Scientist: This nanobody covers a mostly helical surface on a YlxR family protein from Actinomycetota.

The target is: MAGGGGPRRTCVGCRRTTHPDDLVRVVRTDDAGLVVGRHLPGRGAWICRDPACVALALRRRAFPRALRGEVRPEAVAALDVAITA

The starting binder is: EVQLVESGGGLVEAGGSLRLSCVASGLTDDIYLMAWFRQVPGQEREFVSHIITYSGRTYYADSVKGRFTISRDNAKNAMYLQMNELKPDDTAVYYCAARVVSDDIRPGNFNFDFWGQGTQVTVSS

Numbering runs sequentially along each chain. How do they meet?

Colleague: All three binder CDR loops touch a patch of nonpolar side chains edged by arginines and aspartates. Structures and outcomes alike are computed rather than measured, reflecting how a prediction rates each variant's interface.

Scientist: Relative to the start, our incumbent, would the binder substitutions Y54S, S55N and D104Y be expected to raise or lower binding?

Colleague: Lower it greatly, most likely. In CDR2, Y54 hydrogen-bonds to the target's P51 backbone and lies against its V54, A55, L58, A77 and D80. Serine probably cannot fill that space, though the variant has no reliable pose.

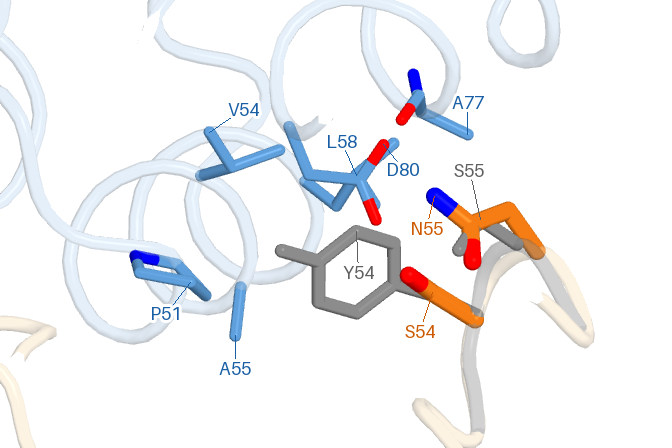
Y54S and S55N overlaid on the earlier pose, with old side chains gray, new ones orange, and target residues, including P51 and D80, blue. Dashes in these pictures mark polar contacts in a single prediction; the text follows the consensus of the predictions, so the two can differ.

Scientist: Say whether Y54M, S55M and P107Y hurt or help binding.

Colleague: They are predicted to hurt badly. No dependable pose emerges. The binder gives up its Y54 ring, the S55 hydroxyl that bonds to target D80, and a proline nestled against target C14, R16 and C53.

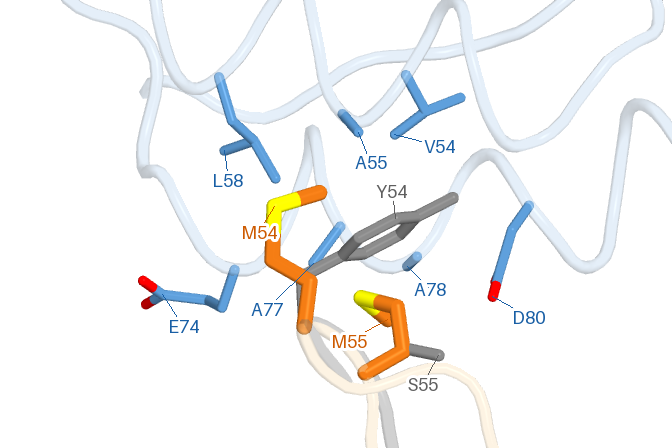
Y54M and S55M overlaid on the earlier pose near target L58 and D80.

Scientist: Evaluate D30Q, P107T and G108K: better binder, worse, or equivalent?

Colleague: Equivalent, as modelled, so the incumbent stays. Binder position 30 trades its salt bridge with target R59 for simple contact, while 107 and 108 leave target D50 and make backbone hydrogen bonds to target R16. Gains may offset losses.

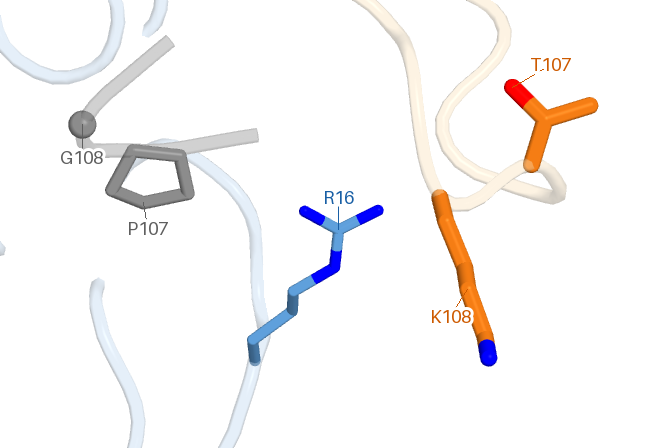
P107T and G108K beside target R16, with the old binder overlaid on the new pose.

Scientist: What do D30S, Y54H and D103R do to affinity?

Colleague: Predicted affinity falls steeply, leaving the pose uncertain. Both aspartates form salt bridges in the incumbent, with target R59 and R60, and an arginine there plausibly adds repulsion.

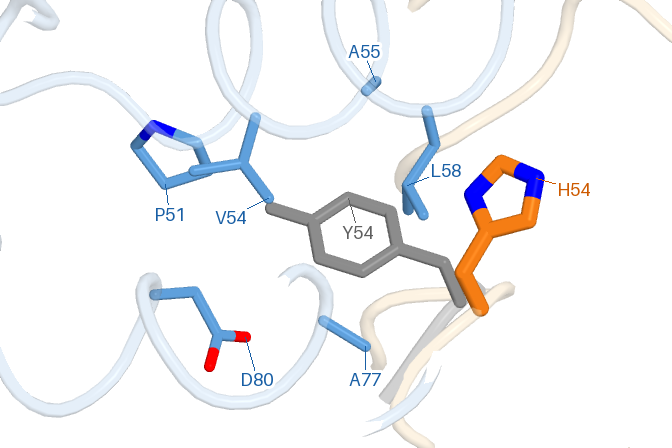
Y54H overlaid on the earlier pose near target P51 and L58.

Scientist: Would D30T, Y32T and V101Y be expected to raise or lower binding?

Colleague: Lower it sharply, most likely. Binder Y32 covers target P51, A52 and A55, while binder V101 meets target A55, L56 and R59. Shrinking one and enlarging the other may spoil the fit, but no trustworthy pose shows how.

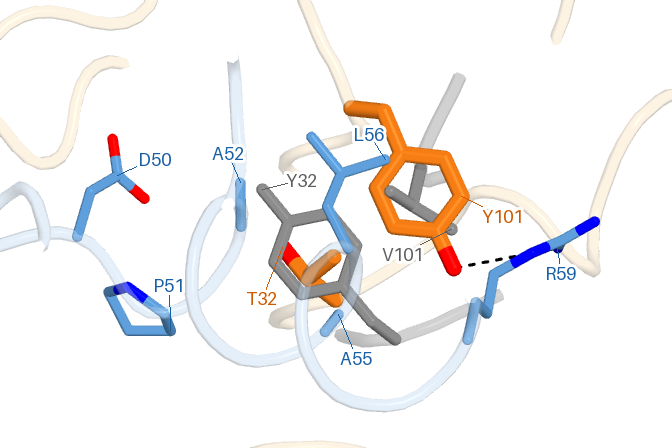
V101Y and Y32T near target A52, A55 and L56.

Scientist: Do Y54F, D103E and P107R hurt or help?

Colleague: They hurt predicted binding. Glutamate preserves the salt bridge to target R60. Phenylalanine keeps the packing but lacks the hydroxyl for bonding to target P51, and arginine loses proline's contacts. Either loss could matter.

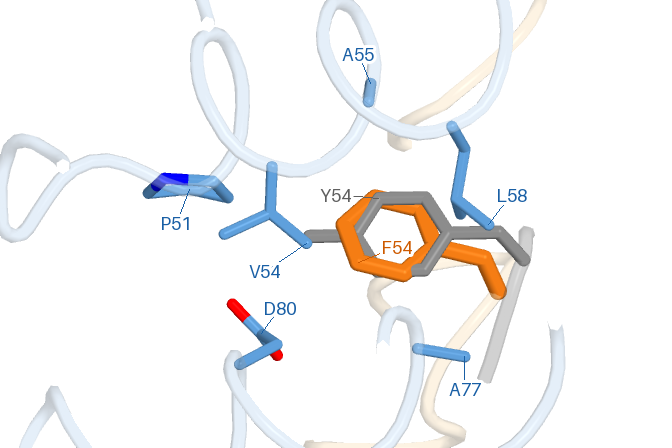
Y54F among target P51, L58 and A77.

Scientist: Evaluate S102R, I105Y and R106S: better, worse, or equivalent?

Colleague: A better binder by prediction, and the new incumbent. In CDR3, Y105 retains isoleucine's contacts with target A52 and L56 and hydrogen-bonds to target D50, while R106S removes a positive charge beside target R16. Both could help, despite lost hydrogen bonds to target R16 and D80. Binder R102 only grazes the surface.

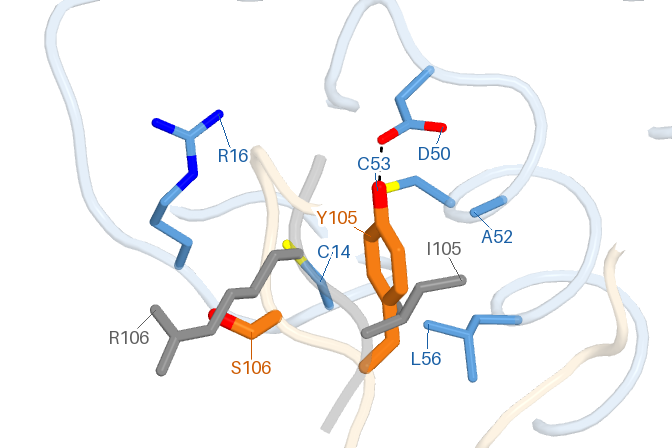
I105Y and R106S near target R16, D50 and L56.

Scientist: What do Y32W, S55D and P107L do to affinity?

Colleague: Computed affinity drops far below the new incumbent's, with no settled pose. Tryptophan may crowd the site around target A52, and aspartate brings negative charge near target D80.

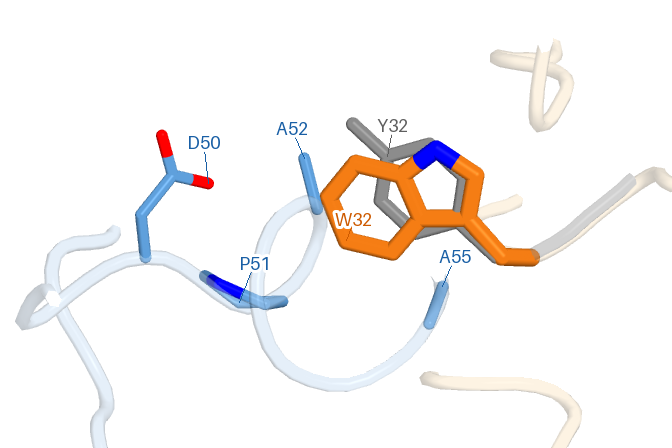
Y32W overlaid on the earlier pose near target P51, A52 and A55.

Scientist: Should R102S, Y105P and N111D raise or lower binding?

Colleague: Lower it, most likely. Proline touches target C14 but abandons tyrosine's contacts with target D50, A52 and L56. That seems the likeliest cause, since the other two positions hardly engage the target.

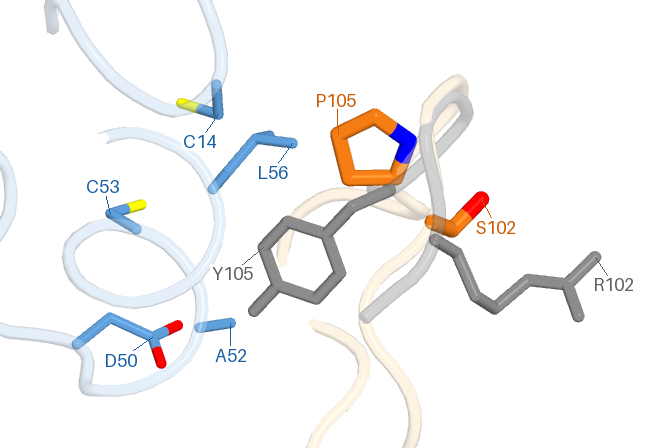
Y105P and R102S near target C14, D50 and L56.

Scientist: Say whether P107D, N111S and D113Q hurt or help.

Colleague: Neither, in the prediction, so they are not kept. Binder position 107 lets go of the target, and the other two remain peripheral. The pose shifts: binder Y105 loses target D50 while binder S55 regains target D80, perhaps an even trade.

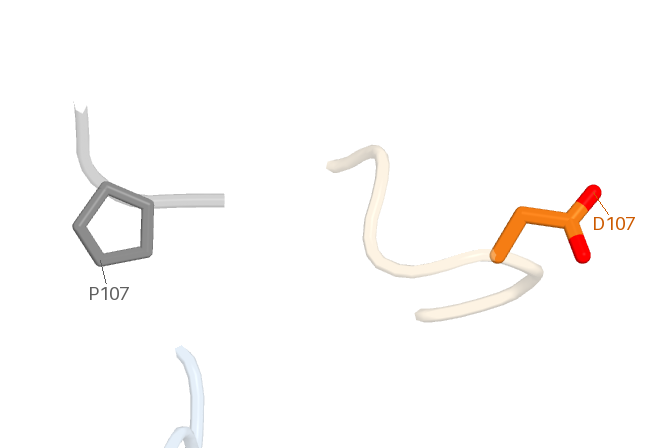
P107D, with the old binder overlaid on the new pose and no target residue close enough to draw.

Scientist: Do Y32L, Y59F and V101I make a better, worse or equivalent binder?

Colleague: A far worse one, as computed. Leucine no longer reaches target A55, and phenylalanine loses tyrosine's contacts with target A82 and T84. Isoleucine keeps valine's partners and CDR2 gains contacts elsewhere, so the size of the drop is unexplained.

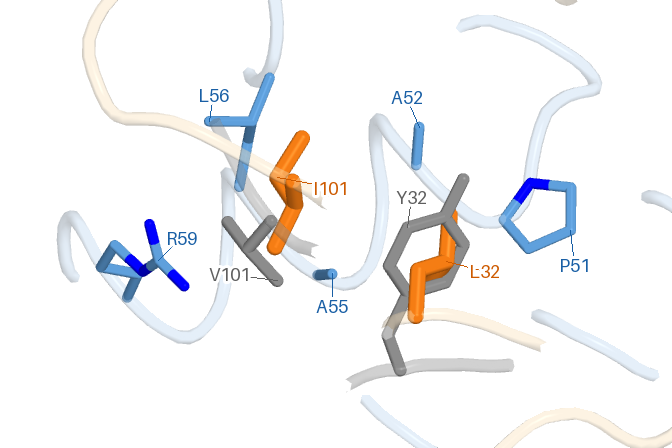
V101I and Y32L near target A52, A55 and L56.

Scientist: What do Y54W, Y59F and P107L do to affinity?

Colleague: They greatly lower expected affinity, and the binder cannot be placed reliably. Tryptophan is aromatic, but may be too bulky for tyrosine's site between target P51 and A77. The other substitutions also alter contacting residues.

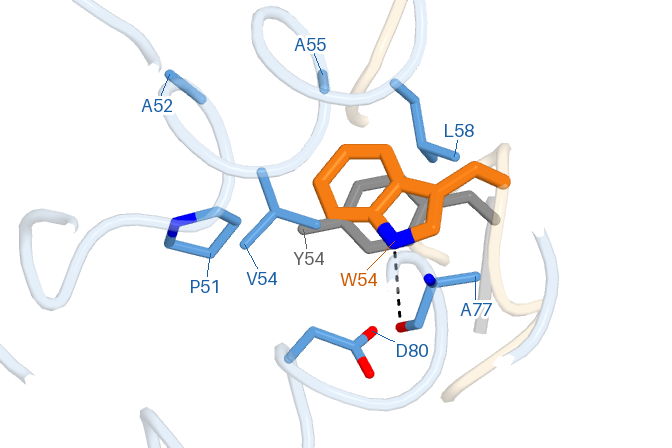
Y54W near target P51, L58 and A77.

Scientist: Would R57S, P107S and F110A be expected to raise or lower binding?

Colleague: Raise it, most likely, and all three carry forward. Binder S57 hydrogen-bonds to target D80, as binder S55 does again, and binder S107 bonds to target D50. Small hydroxyl groups suit these carboxylates, which may outweigh losing phenylalanine's contact with target I83.

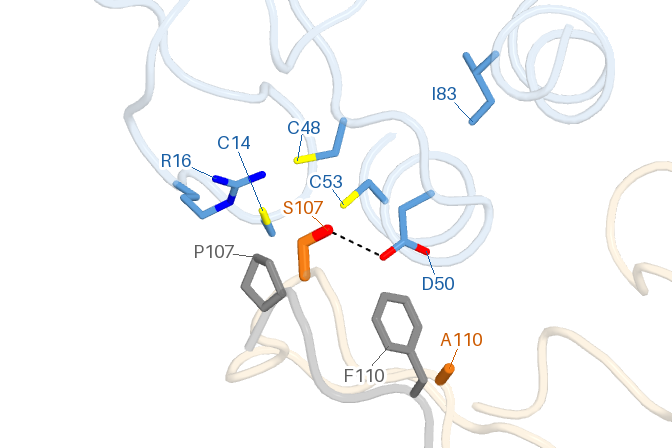
P107S and F110A with target R16, D50 and I83.

Scientist: Do L33R, N111S and F112E hurt or help?

Colleague: They hurt modelled binding. None of these positions holds the target firmly before or after, but binder Y105 loses its bond to target D50, suggesting an indirect effect on loop shape.

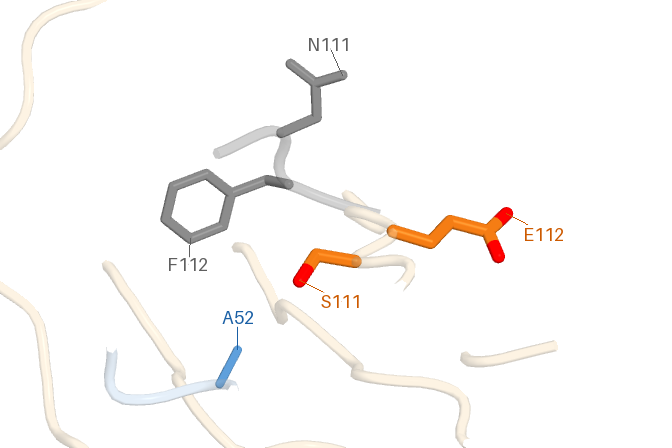
N111S and F112E with target A52, the old binder overlaid on the new pose.

Scientist: Evaluate D30P, I52L and Y54D against the incumbent.

Colleague: A much worse binder is predicted, without a credible pose. Proline cannot form the salt bridge to target R59, and aspartate would replace the ring with a charge in a largely nonpolar site beside target D80.

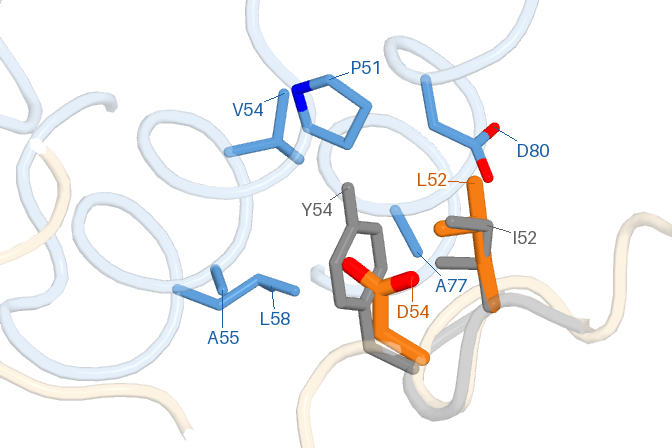
Y54D and I52L overlaid on the earlier pose near target P51 and D80.

Scientist: What do S55A, R102I and S107N do to affinity?

Colleague: They lower predicted affinity. Alanine touches target D80 but loses serine's hydrogen bond, and neither binder N107 nor Y105 bonds to target D50. Binder position 102 stays marginal, so lost polar contacts may explain this trial.

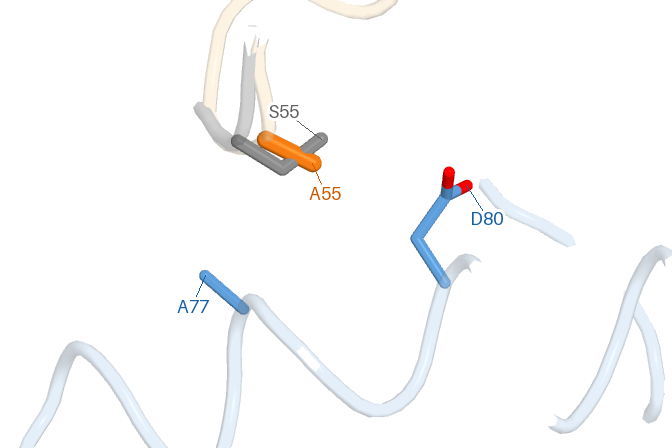
S55A beside target A77 and D80.

Scientist: Should S55T, S107D and G108D raise or lower binding?

Colleague: Lower it severely, most likely. The pose is unresolved, but two new carboxylates near target D50, one replacing a serine that bonds to it, would plausibly repel it.

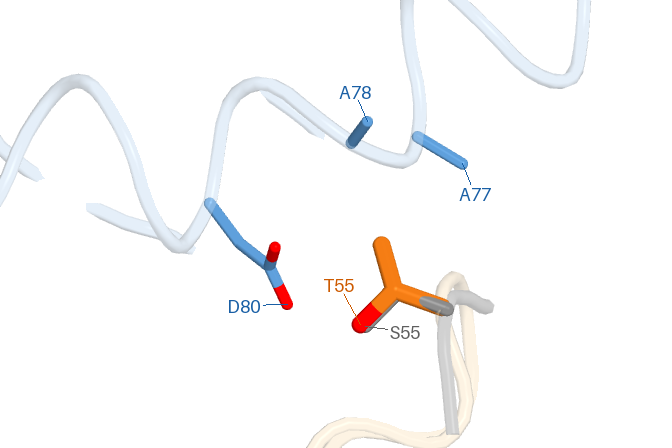
S55T overlaid on the earlier pose near target A77, A78 and D80.

Scientist: Say whether Y54F, R102L and D103S hurt or help.

Colleague: They are expected to hurt greatly, and no convincing pose remains. The binder loses the hydroxyl that reaches target P51 and the charge that pairs with target R59 and R60. This trial cannot separate those effects.

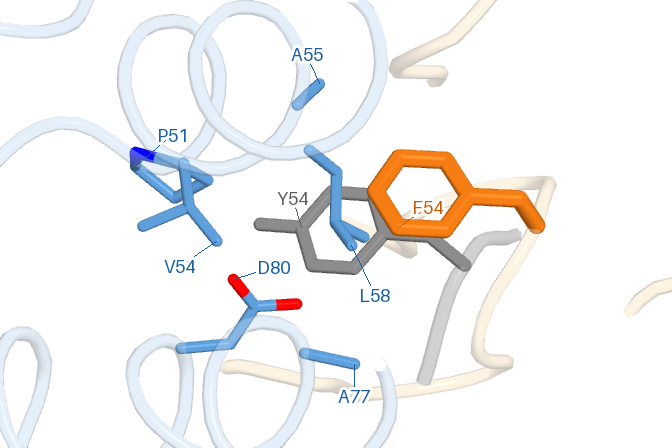
Y54F near target P51, A55 and D80.

Scientist: Which design is best overall?

Colleague: The one carrying R57S, S102R, I105Y, R106S, P107S and F110A. It is predicted to bind far better than the start, with moderate confidence in its interface.

Its sequence is: EVQLVESGGGLVEAGGSLRLSCVASGLTDDIYLMAWFRQVPGQEREFVSHIITYSGSTYYADSVKGRFTISRDNAKNAMYLQMNELKPDDTAVYYCAARVVRDDYSSGNANFDFWGQGTQVTVSS

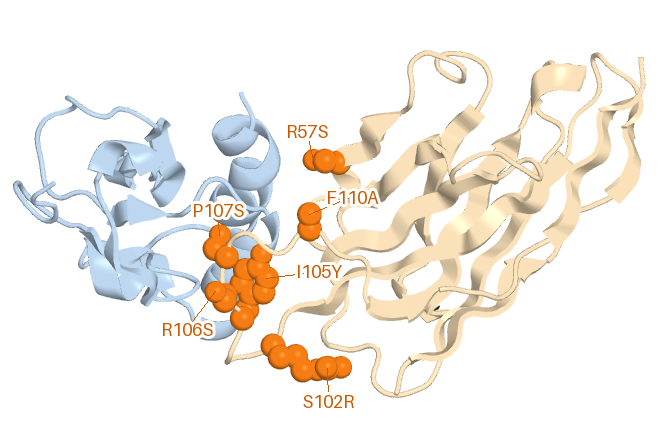
The final complex, target pale blue and binder pale orange, with side chains changed from the start as orange spheres.

Scientist: What does this target want from a binder?

Colleague: The predictions favor a snug nonpolar center, with binder Y32, Y54 and V101 against the target helix that begins at P51. Around it, they favor binder aspartates at 30 and 103 facing target R59 and R60, and hydroxyls facing the target's acids: binder S55 and S57 for target D80, binder Y105 and S107 for target D50.

Because the substitutions come in groups, individual roles are inferences. Still, every trial replacing binder Y32, Y54, S55, V101 or D103 fares worse, even with similar side chains. The predictions favor keeping those residues, avoiding bulk at binder position 107, and not placing like charges against target R16, R60, D50 or D80.